# Antibody variants against a Duganella DUF3617 family protein

Target, a DUF3617 family protein from Duganella: MFIKRLMFASLIVSPMLVSAATVQCPAFIPASAIQLSDTQAGWVPYVASPLYLHAAAPMSGPPEMKGDLADFKESRSKKEWSYTYALEGTFPQGKWLQCTYGERNQVTLSRRLPDDTQECKFTYRKGAKAGQHDITTLCR

Starting antibody Fv, numbered sequentially along each chain: VH: EVTLKESGPALVKPTQTLTLTCTFSGFPLSYFDVGVGWIRQPPGKALEWLANIYGSKSKYYNPSLKNRLTISKDTSKNQVVLTMTNMDPVDTATYYCARVVFFFFTVWGQGTMVTVSS VL: DIQMTQSPSSLSASVGDRVTITCLASEDVVIFLAWYQQKPGKAPKLLIYAADDLQSGVPSRFSGSGSGTDYTLTISSLQPEDFATYYCQQALDIPDTFGGGTKVEIK

Here is the predicted structure of the unmutated complex.
């Protein structure tokens, strides 16, 4: 359905018709972006490799709140699988996208989603590195 | 370090209900892609999957045993509990719990042997 | 149910041999396949997940390959500690199912 539409089409894009680009998790955290802030005396730190995207999910509130995951529907097919989360209503600390890096969930990057987000679908495909996933995020 | 340990009775009589507890440490059961599963192995035979429970509320059961199995969690105690009703001698097996990440059992407990006999 | 057929059911090989174990799925399982090692009296240990990804801490002599319905676990140079039974597992569709196992004996 439509209509969306209608309206514009077109060239008269009202503020309510302006689509925001769906937020995507960065595919990796580059090694150059990882800094060890507390080095022991006499030791020289070195980060040899990036951290690769492993998982993504919406959360209630920022990462320090340790909010619960929303319920989801899972689907599996040949080369991909997906999770669809219902996000209706108001989240007091906001709706957040959490991107998880490393096979042991070692590091996260999080970012606030629009408060009117109703649903997010995360589609996974196997990435090039062990435990790495290519994740396409679609939120509406 | 991730560890899991099964506990429960070694001997169960036919028709009784088996209750097994998996006590785990080294990971939170709070992520949607991380769970605990139960797998059994009759003596000298192949592995048989029983059930998974994830950090979400999602639960999955082997359909052939669905009417007999219940899986639950107590995240405050780091425990997962499997209940299997109407035990029969054919259910004699070693029962394992394991951490599952997405679909694969990444770390296994040592297993507990359950014998079903009169 | 997706059936997993392993072959051979057992084999004997010498230290240093290249060993291959085959797993045939009744349906295309693509990336939803894993390999486990089980030594006598011990719990299984994950070796390969997602068809060809090596689990952390597993020696590089182990590798997985294949696609569709045909999958292979390869041990490039058999070691004495590789005496074990090996199982494949599919996770595309419930119930998760395991192959019947391949017992590897060292001569």
């Amino acid at each position: 359905m439509f209509i969306k539409r209608l309206m514009f089409a077109s060239l008269i894009v009202s503020p309510m018709l302006v689509s925001a680009a769906t937020v995507q998790c960065p595919a990796f955290i580059p090694a150059s972006a990882i800094q060890l802030s507390d080095t022991q005396a006499g030791w020289v730190p070195y980060v040899a490799s990036p951290l690769y995207l492993h998982a993504a999910a919406p959360m209630s509130g920022p990462p320090e709140m340790k909010g619960d995951l929303a319920d989801f529907k899972e689907s599996r097919s040949k080369k991909e699988w997906s999770y669809t989360y219902a996000l209706e209503g108001t989240f007091p600390q906001g709706k957040w996208l959490q991107c998880t890096y490393g096979e042991r969930n070692q590091v996260t990057l999080s970012r606030r989603l629009p408060d009117d987000t109703q649903e997010c679908k995360f589609t996974y495909r196997k990435g090039a590195k062990a435990g790495q996933h290519d994740i396409t995020t679609l939120c509406r | 370090e991730v560890t899991l340990k099964e506990s429960g009775p070694a001997l169960v009589k036919p028709t009784q209900t088996l209750t097994l507890t998996c006590t785990f440490s080294g990971f939170p059961l709070s992520y949607f892609d991380v769970g605990v599963g139960w797998i059994r192995q009759p003596p000298g035979k192949a592995l048989e999957w029983l059930a998974n429970i994830y950090g979400s509320k999602s639960k999955y059961y082997n359909p052939s045993l669905k009417n007999r199995l219940t899986i639950s969690k107590d995240t405050s105690k780091n425990q997962v509990v499997l209940t299997m009703t109407n035990m029969d001698p054919v259910d004699t097996a070693t029962y394992y719990c394991a951490r599952v990440v997405f679909f694969f059992f990444t770390v296994w407990g040592q297993g507990t042997m359950v014998t079903v006999s009169s | 149910d997706i059936q997993m057929t392993q072959s051979p059911s057992s084999l004997s090989a010498s230290v240093g041999d290249r060993v291959t174990i085959t797993c045939l799925a009744s349906e295309d399982v693509v990336i939803f396949l894993a390999w486990y090692q089980q030594k006598p009296g011990k719990a299984p240990k994950l070796l390969i997940y997602a068809a060809d990804d090596l689990q952390s801490g597993v020696p590089s002599r182990f590798s997985g390959s294949g696609s569709g319905t045909d999958y292979t676990l390869t041990i490039s140079s058999l070691q004495p500690e590789d005496f074990a039974t090996y199982y494949c597992q599919q996770a595309l569709d419930i119930p998760d199912t395991f192959g019947g196992g391949t017992k590897v004996e060292i001569k």

All structures and binding effects here come from computation rather than measurement.

## The aromatic pair at target Arg76 and Trp81

Q: How does the starting design respond to heavy-chain F103Y together with light-chain F32V?

A: The pair is predicted to be deleterious, so the start remains the incumbent. Both phenylalanines originally rest against target Arg76 and Trp81. The variant cannot be placed reliably on the target, and neither mutation can be blamed alone.

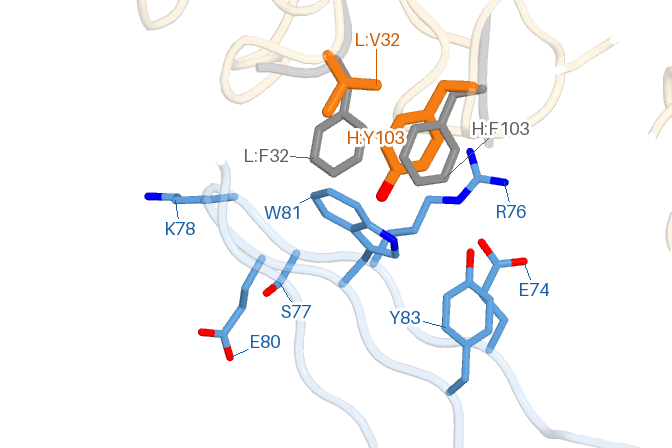
Heavy-chain F103Y and light-chain F32V are overlaid on the earlier pose near target Arg76 and Trp81, with old side chains gray, new ones orange and target residues blue. Only one of the repeated predictions is pictured each time, with dashes for its possible hydrogen bonds; the text goes by what most predictions agree on, which may be fewer bonds.

Q: What does heavy-chain F103H do by itself?

A: It is predicted to be deleterious and is dropped. Its binding geometry is uncertain, but the smaller, more polar histidine ring may stack less well than phenylalanine against target Arg76 and Trp81.

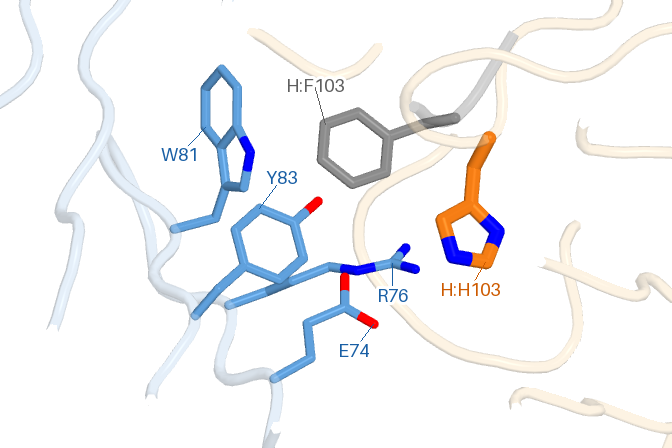
Heavy-chain F103H is overlaid on the earlier pose near target Arg76 and Trp81.

## Heavy-chain CDR-H1

Q: What is the effect of heavy-chain S30I?

A: The mutation is predicted to be strongly beneficial, and this design becomes the incumbent. Serine has no stable target contact, and isoleucine only grazes target Asp68. Elsewhere, light-chain Leu92 gains packing against target Ser77. These small changes do not explain so large an effect.

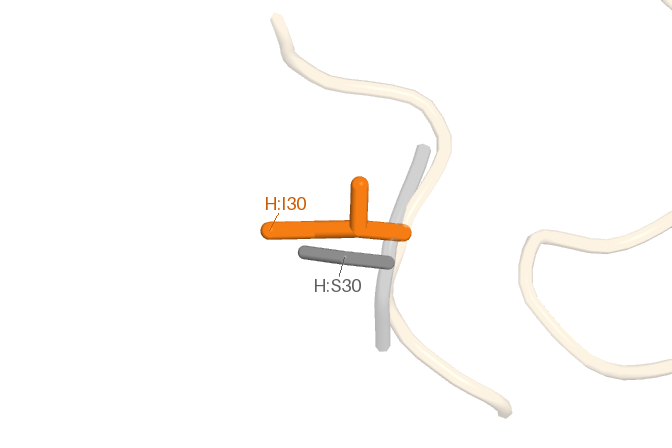
Heavy-chain S30I is shown with no target residue near enough to draw.

## CDR-H3 and the light-chain loops

Q: How does heavy-chain V101A fare in combination with light-chain D53Q?

A: Together they are predicted to be strongly deleterious, and neither is kept. In the incumbent, heavy-chain Val101 brushes target His54, while light-chain Asp53 forms a salt bridge with target Lys126 and lies against Ala130. The variant has no dependable bound structure. Losing the charge, shrinking the valine, or both could be responsible.

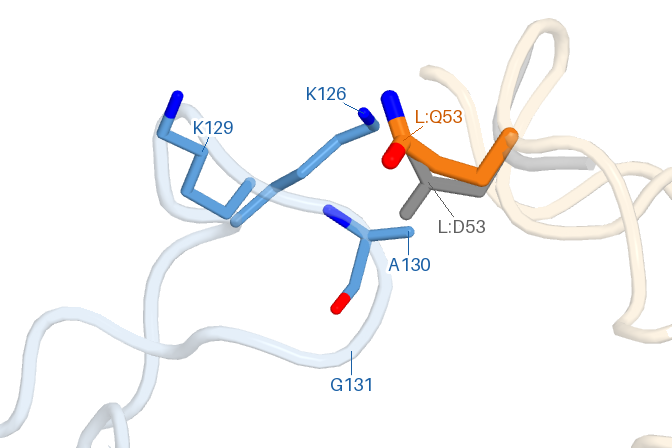
Light-chain D53Q is overlaid on the earlier pose near target Lys126 and Ala130.

Q: What follows from heavy-chain F102Y?

A: A strongly deleterious effect is predicted, so the incumbent stands. The phenylalanine sits among target His54, Trp81, Tyr83, Tyr124 and His133. Tyrosine's contacts are unresolved, but its added hydroxyl may lack room or a hydrogen-bond partner in this aromatic cluster.

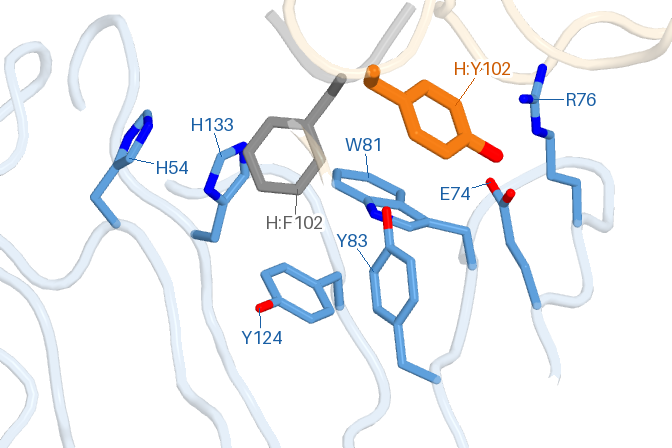
Heavy-chain F102Y is overlaid on the earlier pose among target His54, Trp81, Tyr83, Tyr124 and His133.

Q: How does light-chain D28L compare with the incumbent?

A: It is predicted to be strongly deleterious and is set aside. The aspartate lies against target Lys78 and forms a salt bridge with it. No reliable complex emerges with leucine, whose inability to pair with that positive charge plausibly explains the loss.

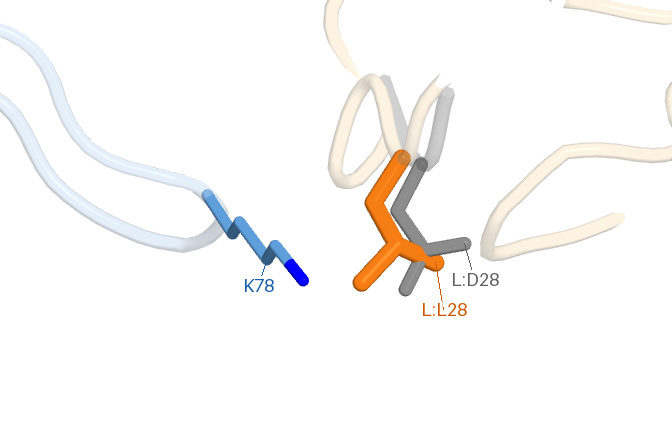
Light-chain D28L is overlaid on the earlier pose beside target Lys78.

Q: What happens with light-chain F32L?

A: This mutation is predicted to be strongly deleterious, so phenylalanine stays. Its ring contacts target Arg76, Lys78 and Trp81 in the incumbent, whereas the variant's placement is uncertain. Hydrophobicity alone seems insufficient, perhaps because a flat aromatic face suits both cations and tryptophan. The earlier design with valine here fits that reading.

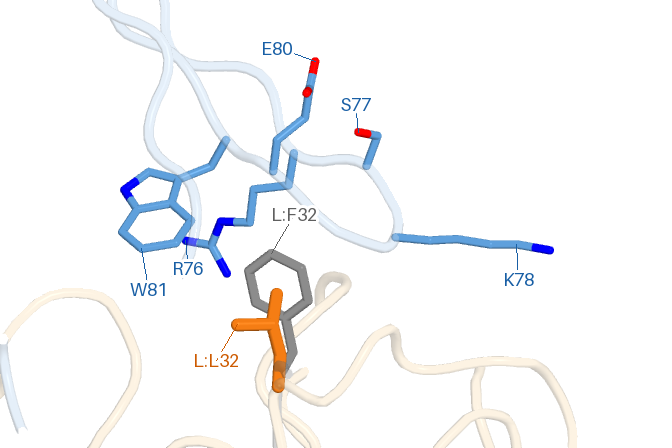
Light-chain F32L is overlaid on the earlier pose near target Arg76, Lys78 and Trp81.

Q: Where does heavy-chain F103N leave the design?

A: Asparagine is predicted to be strongly deleterious and is not adopted. It removes the ring that meets target Arg76 and Trp81, and no trustworthy new contacts can be assigned. Alongside the histidine and tyrosine designs, this suggests a preference for a nonpolar ring.

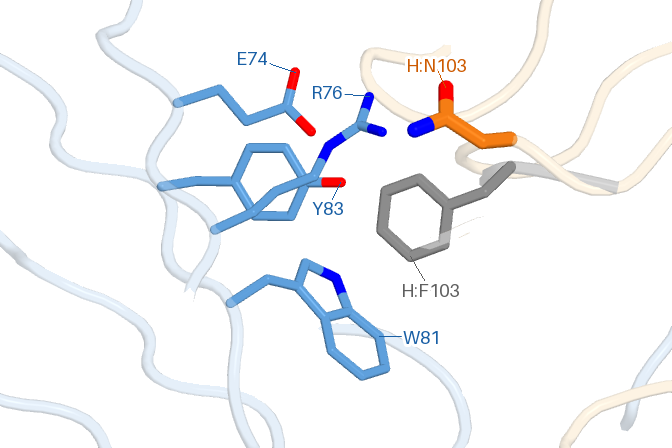
Heavy-chain F103N is overlaid on the earlier pose near target Arg76 and Trp81.

## Around target Phe72, Lys79 and Asn105

Q: What comes of pairing heavy-chain S58R with light-chain V30D?

A: The combination is predicted to be beneficial, and both mutations enter the incumbent. Where serine hardly reaches target Phe72, arginine packs against it and hydrogen-bonds to its backbone. Aspartate keeps valine's contacts with target Lys78 and Lys79 and adds a hydrogen bond to the Lys79 backbone. Its negative charge may also suit these lysines.

Elsewhere, heavy-chain Tyr31 and Asp33 gain hydrogen bonds to target Asn105, and heavy-chain Tyr60 settles against target Glu74. Packing is lost between heavy-chain Phe102 and target His54 and between light-chain Asp28 and target Lys78, as is the bond from light-chain Tyr49 to the target Gly131 backbone. The two mutations' contributions cannot be separated.

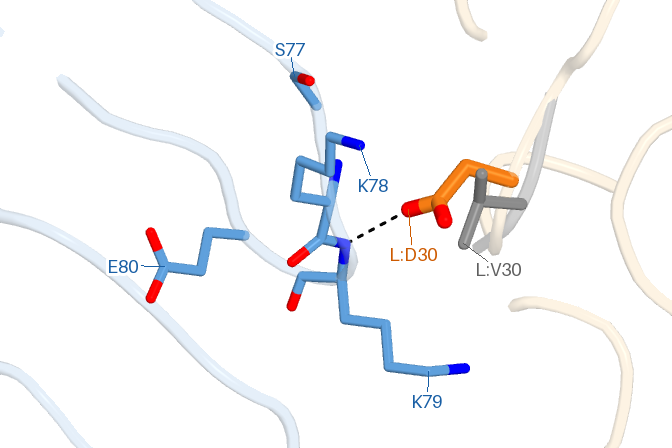
Light-chain V30D is shown near target Lys78 and Lys79, with the old binder overlaid on the new pose.

Q: How does heavy-chain Y31L perform?

A: The change is predicted to be deleterious, leaving tyrosine in place. Leucine still touches target Asn105, but the hydrogen bond to that residue's backbone disappears. This loss may outweigh the return of two contacts, heavy-chain Phe102 with target His54 and light-chain Tyr49 with target Gly131.

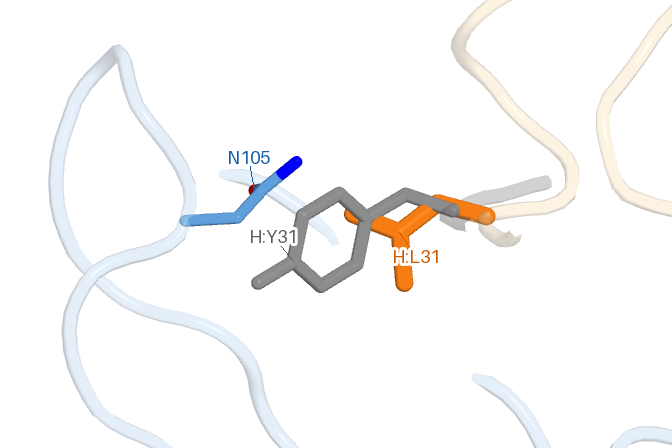
Heavy-chain Y31L is shown beside target Asn105.

Q: What is the result of heavy-chain D33F?

A: A beneficial effect is predicted, giving a new incumbent. Aspartate's hydrogen bonds to target His54 and Asn105 give way to packing against His54, Ala55, Thr100 and Asn105. The ring probably covers more surface while avoiding the cost of burying a charge.

Nearby, heavy-chain Phe32 trades target Ala55 for Phe72, and heavy-chain Phe102 trades target Trp81 for His54. Light-chain Tyr49 regains its bond to the target Gly131 backbone.

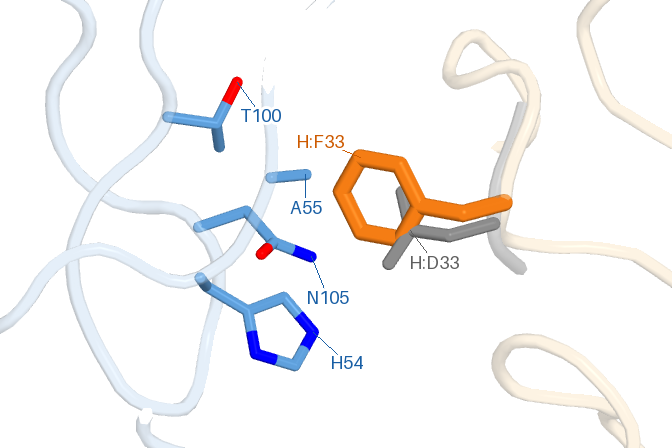
Heavy-chain D33F is shown with target His54, Ala55, Thr100 and Asn105.

## The second CDR of each chain

Q: What does heavy-chain Y60F do?

A: Removing the hydroxyl is predicted to be deleterious, and the incumbent is unchanged. Tyrosine both hydrogen-bonds to target Glu74 and rests against it, while phenylalanine makes only glancing contact. The missing bond is the likely cost, although light-chain Asp28 recovers its packing against target Lys78.

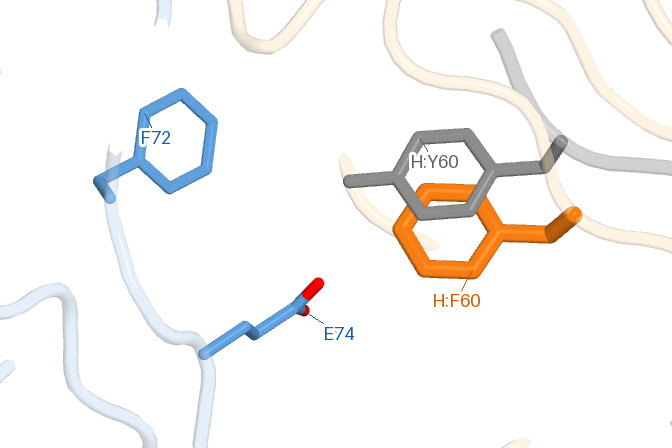
Heavy-chain Y60F is shown near target Phe72 and Glu74.

Q: How does the design respond to light-chain A51L?

A: Leucine is predicted to be beneficial and is carried forward. Neither side chain makes a lasting target contact, so the contacts offer no explanation. An indirect effect is conceivable, since the neighbouring light-chain Ala50, Asp52 and Asp53 all engage target Lys126.

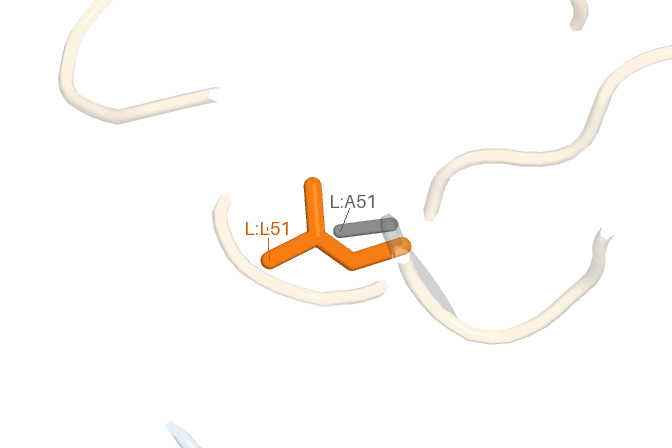
Light-chain A51L is shown with no target residue near enough to draw.

## The patch at target His54 and Ala55

Q: What happens with heavy-chain F33L?

A: It is predicted to be deleterious, so phenylalanine is retained. Leucine keeps contact with target Ala55 but loses His54, Thr100 and Asn105. Heavy-chain Phe32 regains target Ala55 and heavy-chain Phe102 regains target Trp81, apparently without compensating. With phenylalanine ranked above both aspartate and leucine, this patch seems to favor a broad ring.

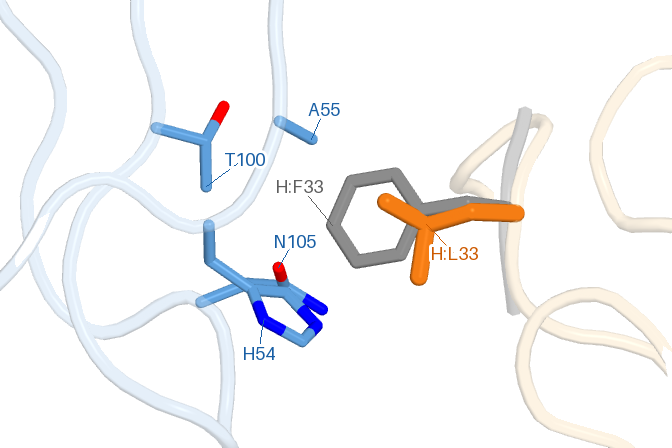
Heavy-chain F33L is shown with target His54, Ala55, Thr100 and Asn105.

## The whole interface

The best design combines heavy-chain S30I, D33F and S58R with light-chain V30D and A51L, a set predicted to be strongly beneficial relative to the start.

Its sequence is: VH: EVTLKESGPALVKPTQTLTLTCTFSGFPLIYFFVGVGWIRQPPGKALEWLANIYGSKRKYYNPSLKNRLTISKDTSKNQVVLTMTNMDPVDTATYYCARVVFFFFTVWGQGTMVTVSS VL: DIQMTQSPSSLSASVGDRVTITCLASEDVDIFLAWYQQKPGKAPKLLIYALDDLQSGVPSRFSGSGSGTDYTLTISSLQPEDFATYYCQQALDIPDTFGGGTKVEIK

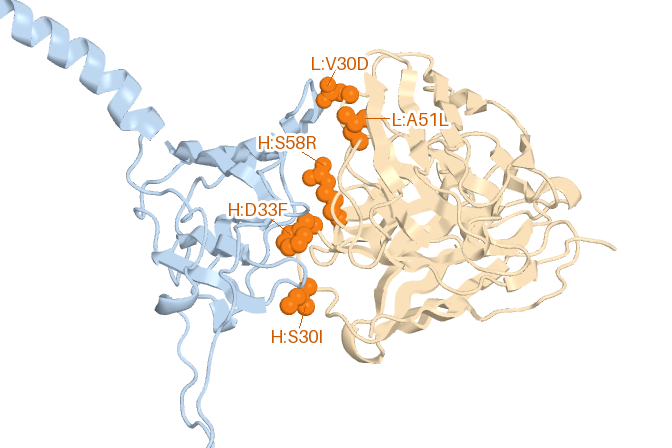
The final complex shows the target in pale blue and the binder in pale orange, with side chains that differ from the start as orange spheres.

The predictions favor an aromatic core: phenylalanine at heavy-chain 102 among target His54, Tyr83, Tyr124 and His133, at heavy-chain 103 and light-chain 32 against target Arg76 and Trp81, and at heavy-chain 33 over target His54, Ala55, Thr100 and Asn105.

Around that core, they favor light-chain Asp28 opposite target Lys78 and heavy-chain Tyr31 and Tyr60 at target Asn105 and Glu74, respectively. Light-chain Asp52 and Asp53 form modelled salt bridges with target Lys126, though neither is tested alone. Heavy-chain Arg58 and light-chain Asp30 are favored as a pair, while hydrophobic heavy-chain Ile30 and light-chain Leu51 help for unclear reasons.

For predicted binding, the changes to avoid are making the core rings more polar, replacing them with smaller side chains, and removing the surrounding salt bridges or tyrosine hydrogen bonds.